# Substitutions in a minibinder against a viral BspA family protein

The target is a BspA family leucine-rich repeat surface protein from Aureococcus anophagefferens virus.

Target sequence: MSYVPEFVALYEINPFIILALDNESIRVAVKDYLEGSMKKDAIIKKYGKMKDWNTTNVTDMNNLFYNCFHFNEDISRWDTSNVTTMYNMFSGAFVFNQPIGKWDTSSVIDMICMFYCASNFNQLLDGWNTSKVTHMDRMFYGANNPNGFNLENAPWYSEWYSENAPWYDPEMYALEMHQRIHHASQVEGHLN

Starting binder, the initial reference: MKEELDEEFKELIKFVEEKGKENGVSDKDTDSFKSVLEKAYSNGNFFKILMIMEFFLDFVKQR

The two are predicted to dock like this:
Amino acid sequence: MSYVPEFVALYEINPFIILALDNESIRVAVKDYLEGSMKKDAIIKKYGKMKDWNTTNVTDMNNLFYNCFHFNEDISRWDTSNVTTMYNMFSGAFVFNQPIGKWDTSSVIDMICMFYCASNFNQLLDGWNTSKVTHMDRMFYGANNPNGFNLENAPWYSEWYSENAPWYDPEMYALEMHQRIHHASQVEGHLN
Amino acid sequence: MKEELDEEFKELIKFVEEKGKENGVSDKDTDSFKSVLEKAYSNGNFFKILMIMEFFLDFVKQR
């Protein structure tokens, strides 16, 4: 039979006790949560499960899940209303595909590389307010494919791209990329 | 033609395995790169393969 101390039970059933994260503590919390085991348990006791974190004081989410290849926790309910930068936030988050289309993005200025190589990401983002976003360079590179992210899910990106993208020749780009794959294979063969 | 591409892709996967091991990349992380590359290859998405390889090369360089 388990005994739960009265103050612990009150904490677990009263969300007003959950501590608010800030720009520095959220990075430590993500690192420890994703490490797992005892470090994850400690974060859960302090801030709750990741889906329940109080993010109201966070203004900077740059690189938050950069290189987090296995990350796919439900963060759809995070309060992003004060976030001003999401640079590189999910870059390399290979399996991330959570429904973040309801995020309040109205304060965000920077979305550069936000989903770069987030190769499984395919969520509807048409409700995002991107009116303050000044740059979206490479935002969906490596995320868009026939069975992946559909750019129709982010019509504001098509508009941004048509106004800000440099001249683009897709056939020359595809040829360049094909040659880079062959070069990498040849370099390995000749050097090894 | 298809057989030649399959062999080149197998060599690419072998390169990822060897380069990852040389640079201390865990088996779990290496498998993640292989999985996304294999899916992109099966879908015929060579542009995505190149982007993932660029990401991988930067990732190992930073270690």

All structures and binding effects described here are computed predictions rather than measurements.

## Trial 1: F33Y+K39Q+F55Y

F33Y+K39Q+F55Y greatly weakens predicted binding. In the reference, binder Phe33 rests against target Phe69 and Phe94, and Lys39 hydrogen-bonds to target Asn120. Phe55, in helix 3, occupies a target pocket including Tyr66, Asn67, Ser91, Gly92 and Tyr116. The variant adds hydroxyls to both rings and removes the lysine's charge, but has no reliable placement to show which change matters.

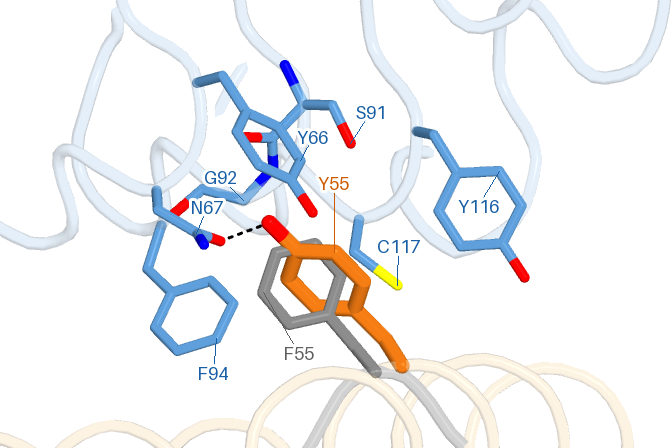
F55Y near target Asn67, Ser91 and Tyr116, with the old side chain gray, the new one orange and target residues blue. The close-ups each come from a single predicted structure, whose polar contacts are dashed; a bond that most other predictions lack is treated as absent in the text.

## Trial 2: F33K

F33K is predicted to weaken the interaction with the target severely. The helix 2 ring that meets target Phe69 and Phe94 becomes a flexible, charged chain, and no credible complex emerges. This aromatic patch probably cannot compensate for stripping water from a lysine.

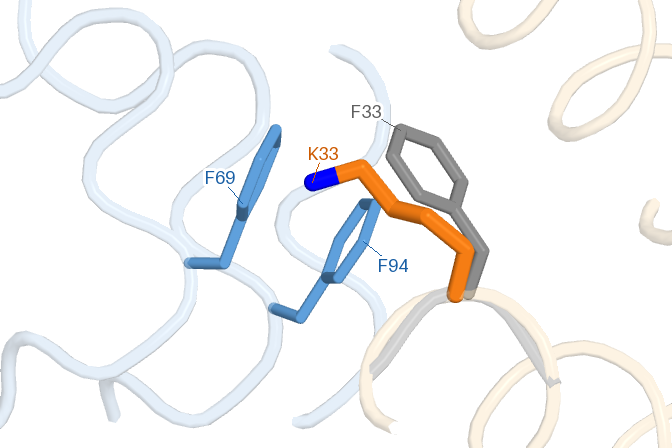
F33K beside target Phe69 and Phe94, with the variant laid onto the reference pose.

## Trial 3: F15R+D29R+N45Y+F47V

The F15R+D29R+N45Y+F47V variant is expected to be far less able to bind. In the reference, binder Phe15, Asn45 and Phe47 touch target Glu188, Asn145 and Tyr173, respectively, while Asp29 hydrogen-bonds to target His70. Losing aromatic surface, reversing a charge or enlarging the loop residue could each contribute, and the variant's position is too uncertain to distinguish them.

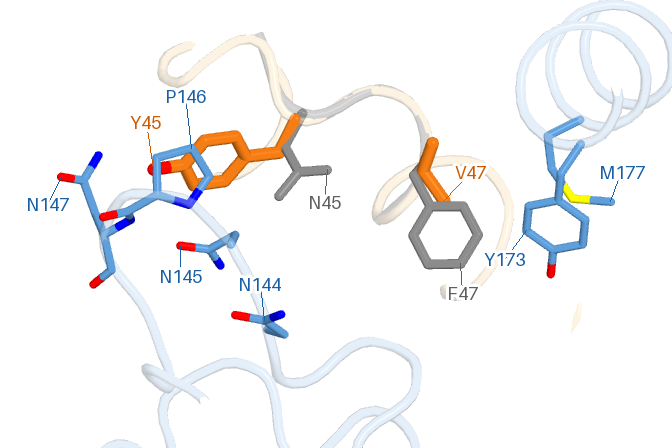
F47V+N45Y near target Tyr173 and Asn145, with the variant laid onto the reference pose.

## Trial 4: K28E

For K28E, the predicted consequence for complex formation is essentially nil. Binder Lys28 lies against target His70, and Glu28 keeps that contact while adding a hydrogen bond. The pose shifts, however: binder Ser32 reaches target Phe69, while Leu50 loses target Ile181 and Phe55 loses Phe69. These changes may cancel, and the substitution is not kept.

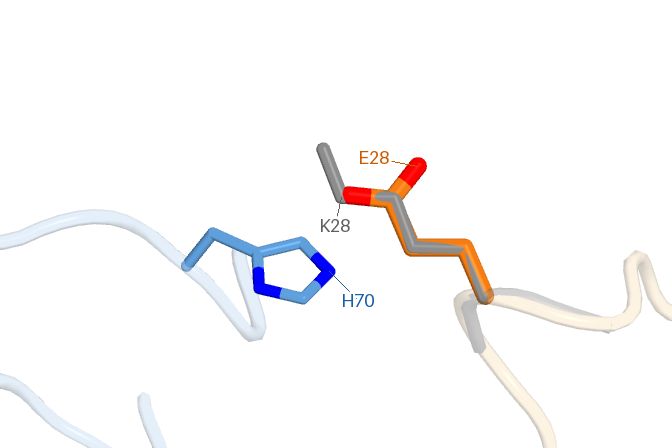
K28E beside target His70, with the old binder laid onto the new pose.

## Trial 5: K48F+L50N+F59E

With K48F+L50N+F59E, the modelled complex is much less stable. Binder Lys48 originally hydrogen-bonds to the backbone of target Ser119, which phenylalanine's side chain cannot do. Leu50 covers target Met177 and Ile181, and Phe59 meets target Asn67 and Phe69; both become polar. Any of these helix 3 changes could explain why the variant cannot be placed reliably.

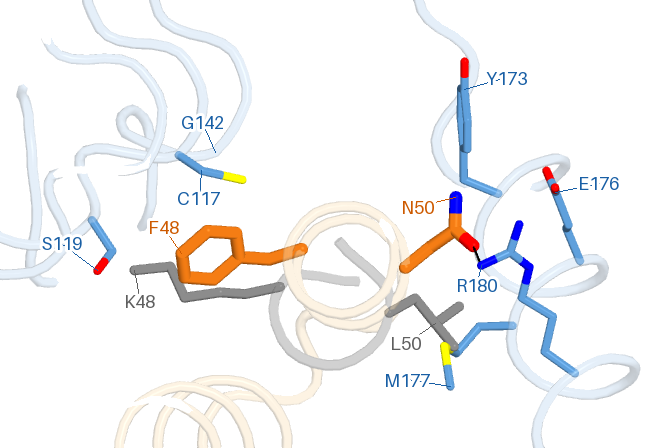
K48F+L50N near target Ser119, Gly142 and Met177.

## Trial 6: D29Y+V36A+K48R+L50F

D29Y+V36A+K48R+L50F sharply reduces predicted binding. It removes the binder carboxylate that bonds to target His70 and trims the valine against target Phe94. It also places larger side chains by target Ser119 and Met177. Arginine preserves the charge at binder position 48, but without a trustworthy arrangement its fit cannot be judged.

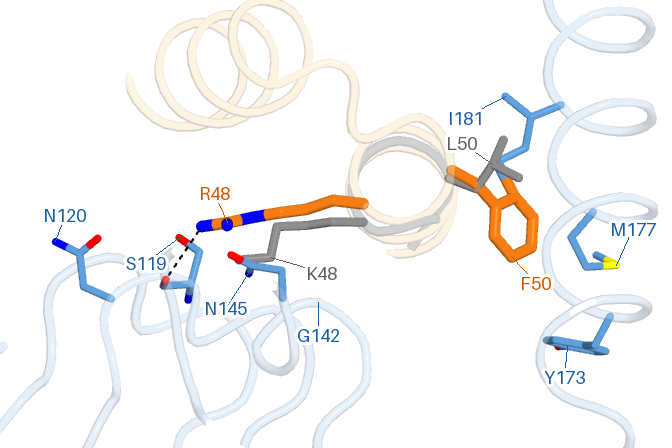
K48R+L50F near target Ser119, Asn145 and Met177.

## Trial 7: D29Y+N45Y+K48H

D29Y+N45Y+K48H is computed to impair the interaction greatly, leaving the binding mode unresolved. Tyrosines replace small polar binder residues beside target His70 and Asn145. Histidine, shorter than lysine and mostly neutral, may not reach the target Ser119 backbone. The individual effects remain unknown.

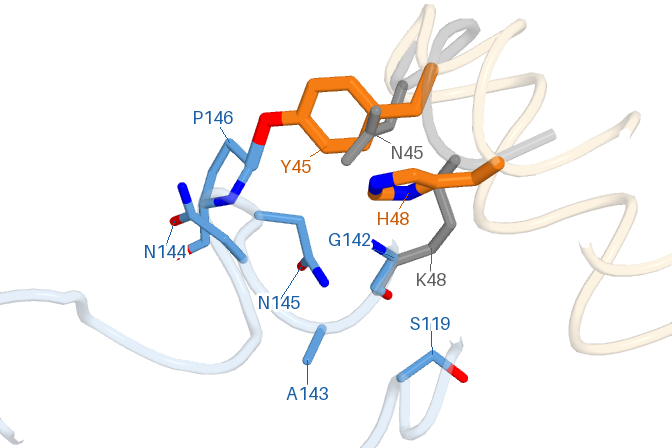
K48H+N45Y near target Ser119, Gly142 and Asn145.

## Trial 8: V36D

V36D is expected to leave the binder far less able to engage the target. Binder Val36, a helical turn from Phe33, rests on target Phe94, whereas the aspartate variant finds no convincing fit. As at position 33, the likely cost is pressing a charge against an aromatic surface.

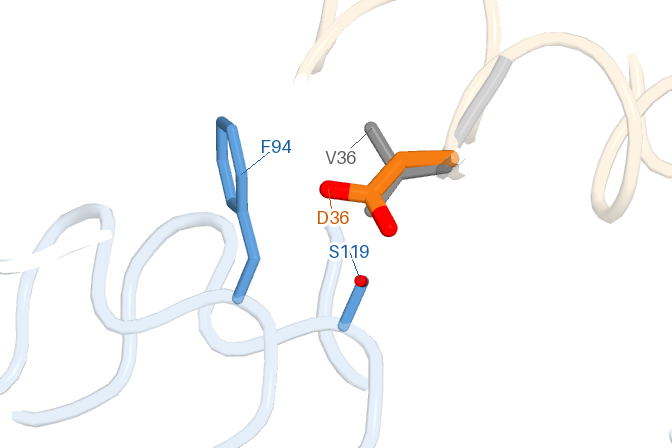
V36D beside target Phe94 and Ser119, with the variant laid onto the reference pose.

## Trial 9: F15Y+N45K+F55M+F59V

For F15Y+N45K+F55M+F59V, the predicted result is a large loss in complex formation. The binder gains a hydroxyl near target Glu188 and a charge near Asn145. It also gives up the rings that fill the Tyr116 pocket and cover target Asn67 and Phe69. Reduced packing is a plausible cause, although no dependable structure supports it.

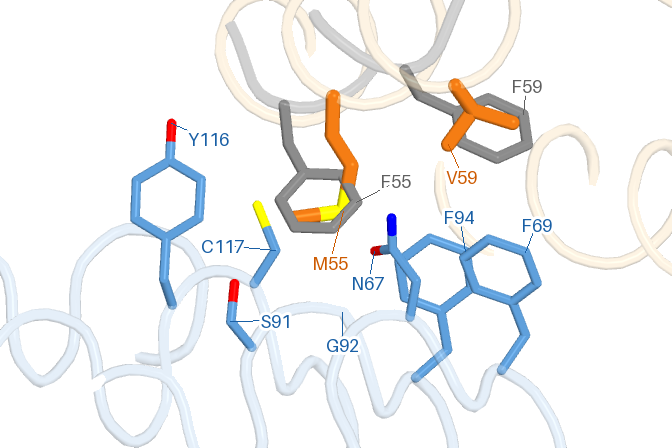
F55M+F59V near target Asn67, Phe69 and Tyr116.

## Trial 10: F33M+N43L+F47M

If the binder acquires F33M+N43L+F47M, the complex is predicted to be far less stable. Flexible methionines replace the rings against target Phe69, Phe94 and Tyr173, while binder Asn43 only grazes target Asn147 to begin with. All the new residues are nonpolar, yet no orientation is well supported, suggesting that shape matters as well as hydrophobicity.

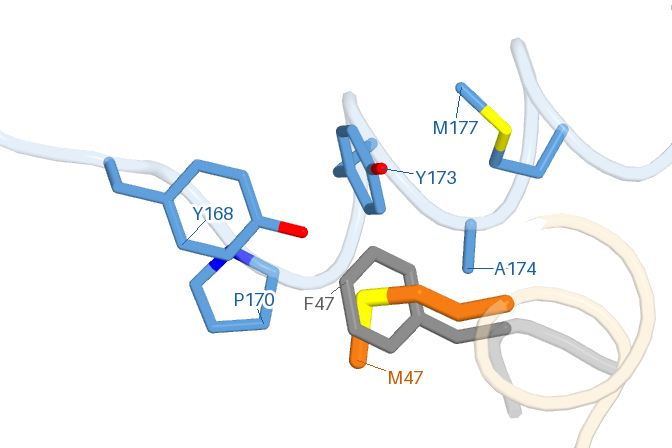
F47M near target Tyr168, Tyr173 and Met177.

## Trial 11: K28E+F47L+M51Y

K28E+F47L+M51Y improves predicted binding and becomes the reference. Binder Tyr51 retains methionine's contacts with target Tyr141 and Gly142, and its broader ring also reaches Tyr116. Leu47 meets target Tyr168 where phenylalanine met Tyr173, and binder Leu50 takes up Tyr173 while leaving Ile181. Glu28 again hydrogen-bonds to target His70. Since K28E alone makes little difference, the helix 3 pair is the likelier source of the gain, though neither substitution is isolated.

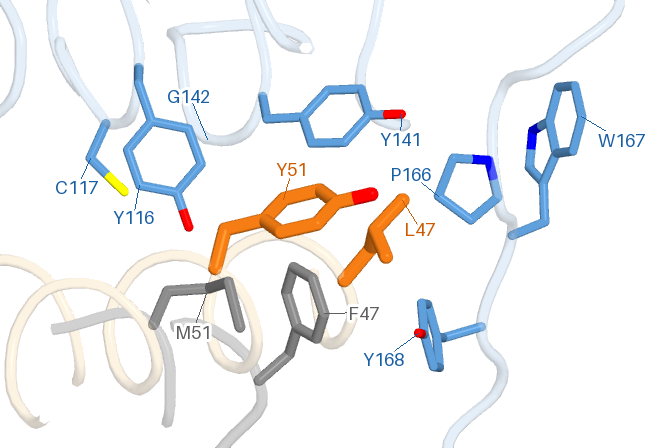
M51Y+F47L near target Tyr116, Tyr141 and Tyr168.

## Trial 12: E11D+E54T+F55Y

E11D+E54T+F55Y leaves the predicted interaction about as it is, and is not adopted. Binder Tyr55 adds hydrogen bonds to target Asn67 and the backbone of Ser91 and Gly92, so the pocket can accommodate a hydroxyl. Against that, Thr54 touches target Met177 but lacks glutamate's hydrogen bond to Tyr116. Binder Lys48 also loses its bond to the target Ala143 backbone, and Leu50 leaves Tyr173 and Met177. Gains and losses may offset each other. Position 11 makes no lasting contact in either form.

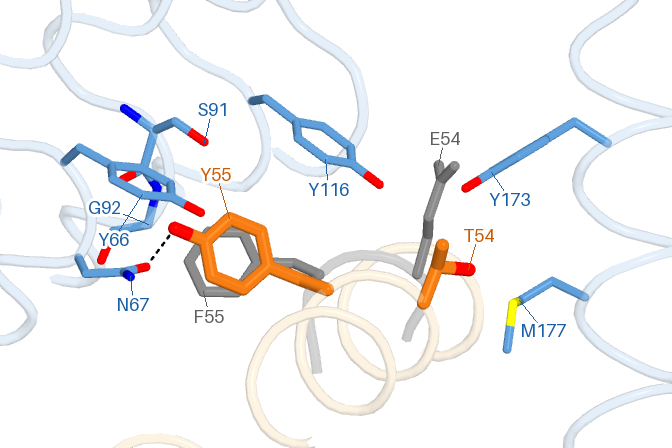
F55Y+E54T near target Asn67, Ser91, Tyr116 and Met177.

## Trial 13: F59I

The F59I variant is expected to be less able to bind. Binder Phe59 lies against target Asn67 and Phe69, whereas isoleucine only brushes them and Tyr66, and the pose shifts. The shorter, branched side chain apparently cannot replace the reach and flat face of the ring.

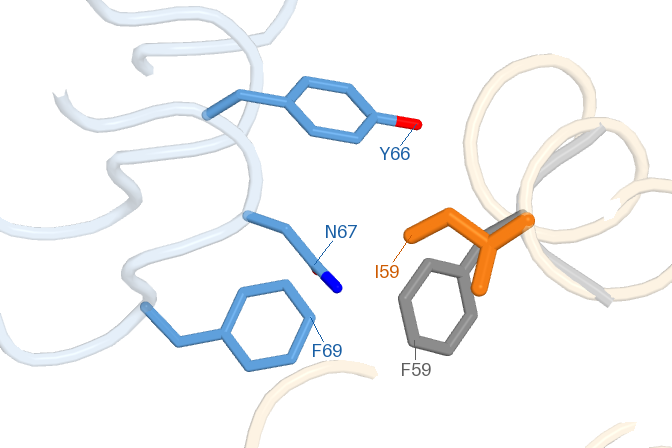
F59I beside target Tyr66, Asn67 and Phe69, with the old binder laid onto the new pose.

## Trial 14: E22S+V36A+I49T+E54N

For E22S+V36A+I49T+E54N, the computed effect on complex formation is a loss. Binder Ala36 keeps target Phe94 but loses valine's contact with Ser119, and Asn54 hydrogen-bonds to target Arg180 instead of Tyr116. Thr49 gains a contact with target Tyr173, while Ser22 removes a negative charge near target Glu188. The smaller residue at 36 and the lost carboxylate at 54 may outweigh these apparent benefits.

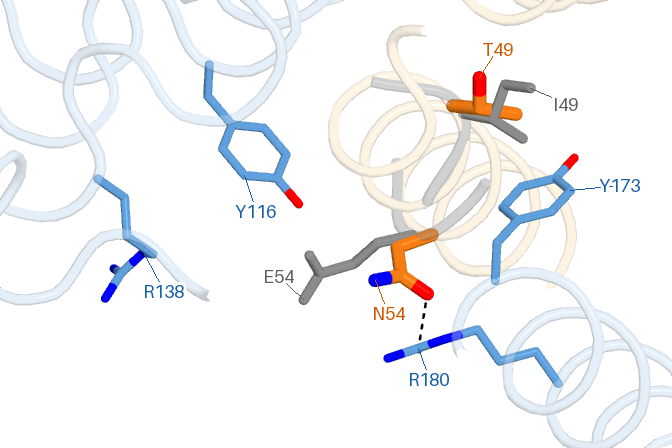
E54N+I49T near target Tyr116, Tyr173 and Arg180.

## Trial 15: S32A+F46I+M53A+F55Y

With S32A+F46I+M53A+F55Y, the modelled complex is more stable, and the variant becomes the reference. Binder Tyr55 hydrogen-bonds to target Asn67 and Ser91 and to the backbone of Ser91 and Gly92. The other substitutions shrink side chains. Ala32 keeps target Phe94 but loses Phe69 and the His70 bond, Ile46 leaves Pro170 and Tyr173, and Ala53 touches Ile181 instead of Met177.

The pose shifts, bringing binder Phe15 to target Ser185 and Leu50 to Ala174. Binder Tyr51 now hydrogen-bonds to target Tyr168, while Glu28 loses its bond to His70. Smaller residues may let helix 3 seat better, but no substitution can be credited alone, and F55Y also appears in trials without a gain.

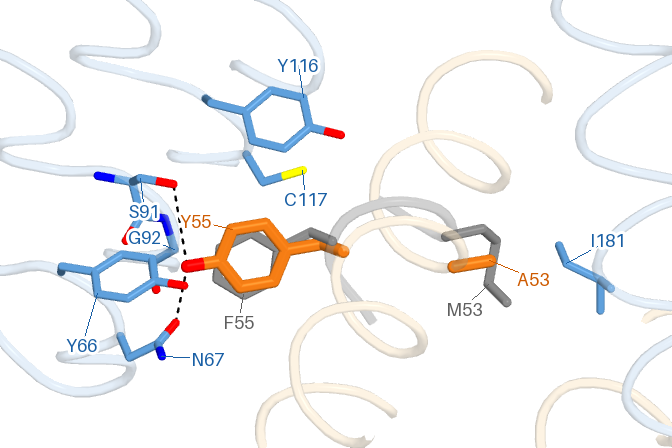
F55Y+M53A near target Asn67, Ser91, Gly92 and Ile181.

## Trial 16: E22A

E22A strengthens predicted binding and is retained. Binder Glu22, in helix 1, lies close to the like-charged target Glu188, whereas alanine only lightly touches Gly189. The benefit probably comes from relieving repulsion. E22S removes the same charge in trial 14, where the accompanying substitutions may mask the effect.

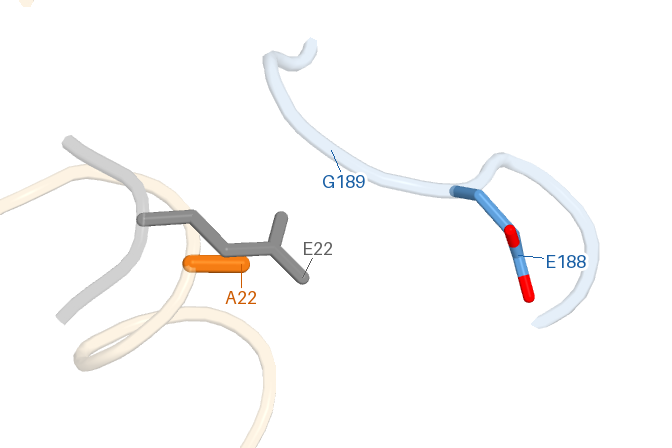
E22A beside target Glu188 and Gly189.

## Final design

The best design carries E22A+K28E+S32A+F46I+F47L+M51Y+M53A+F55Y. It is predicted to bind far better than the starting binder, with a confidently modelled interface.

Final sequence: MKEELDEEFKELIKFVEEKGKANGVSDEDTDAFKSVLEKAYSNGNILKILYIAEYFLDFVKQR

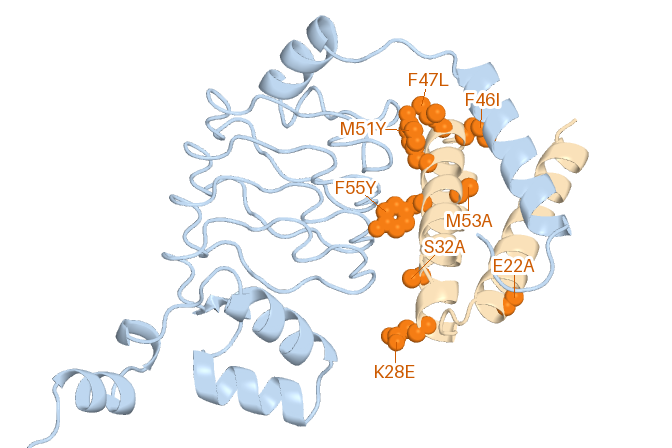
The final complex, with the target pale blue, the binder pale orange and side chains that differ from the start as orange spheres.

## What the target wants from a binder

On binder helix 2, the predictions favor nonpolar residues against target Phe69 and Phe94, namely phenylalanine at 33 and valine at 36. Lysine at 33 and aspartate at 36 are each enough to cause a large predicted loss. Polar contacts flank this patch, from binder Asp29 to target His70 and from Lys39 to Asn120.

On helix 3, the predictions favor an aromatic ring at 59, where isoleucine falls short. The best model also places Tyr55 in the pocket formed by target Asn67, Ser91 and Gly92, Tyr51 against Tyr141, and Leu47 and Leu50 on Tyr173. Binder Lys48 bonds to the backbone of target Ser119 and Ala143. Glu54 forms salt bridges with target Arg138 and Arg180, and Asp58 with Arg180. Apart from position 59, these preferences rest on modelled contacts or combined substitutions and are less certain.

On helix 1, the predictions favor a small, neutral residue at 22, avoiding negative charge near target Glu188. In the final model, binder Phe15, Lys19 and Asn23 engage the surrounding target segment from Ile181 to Leu191.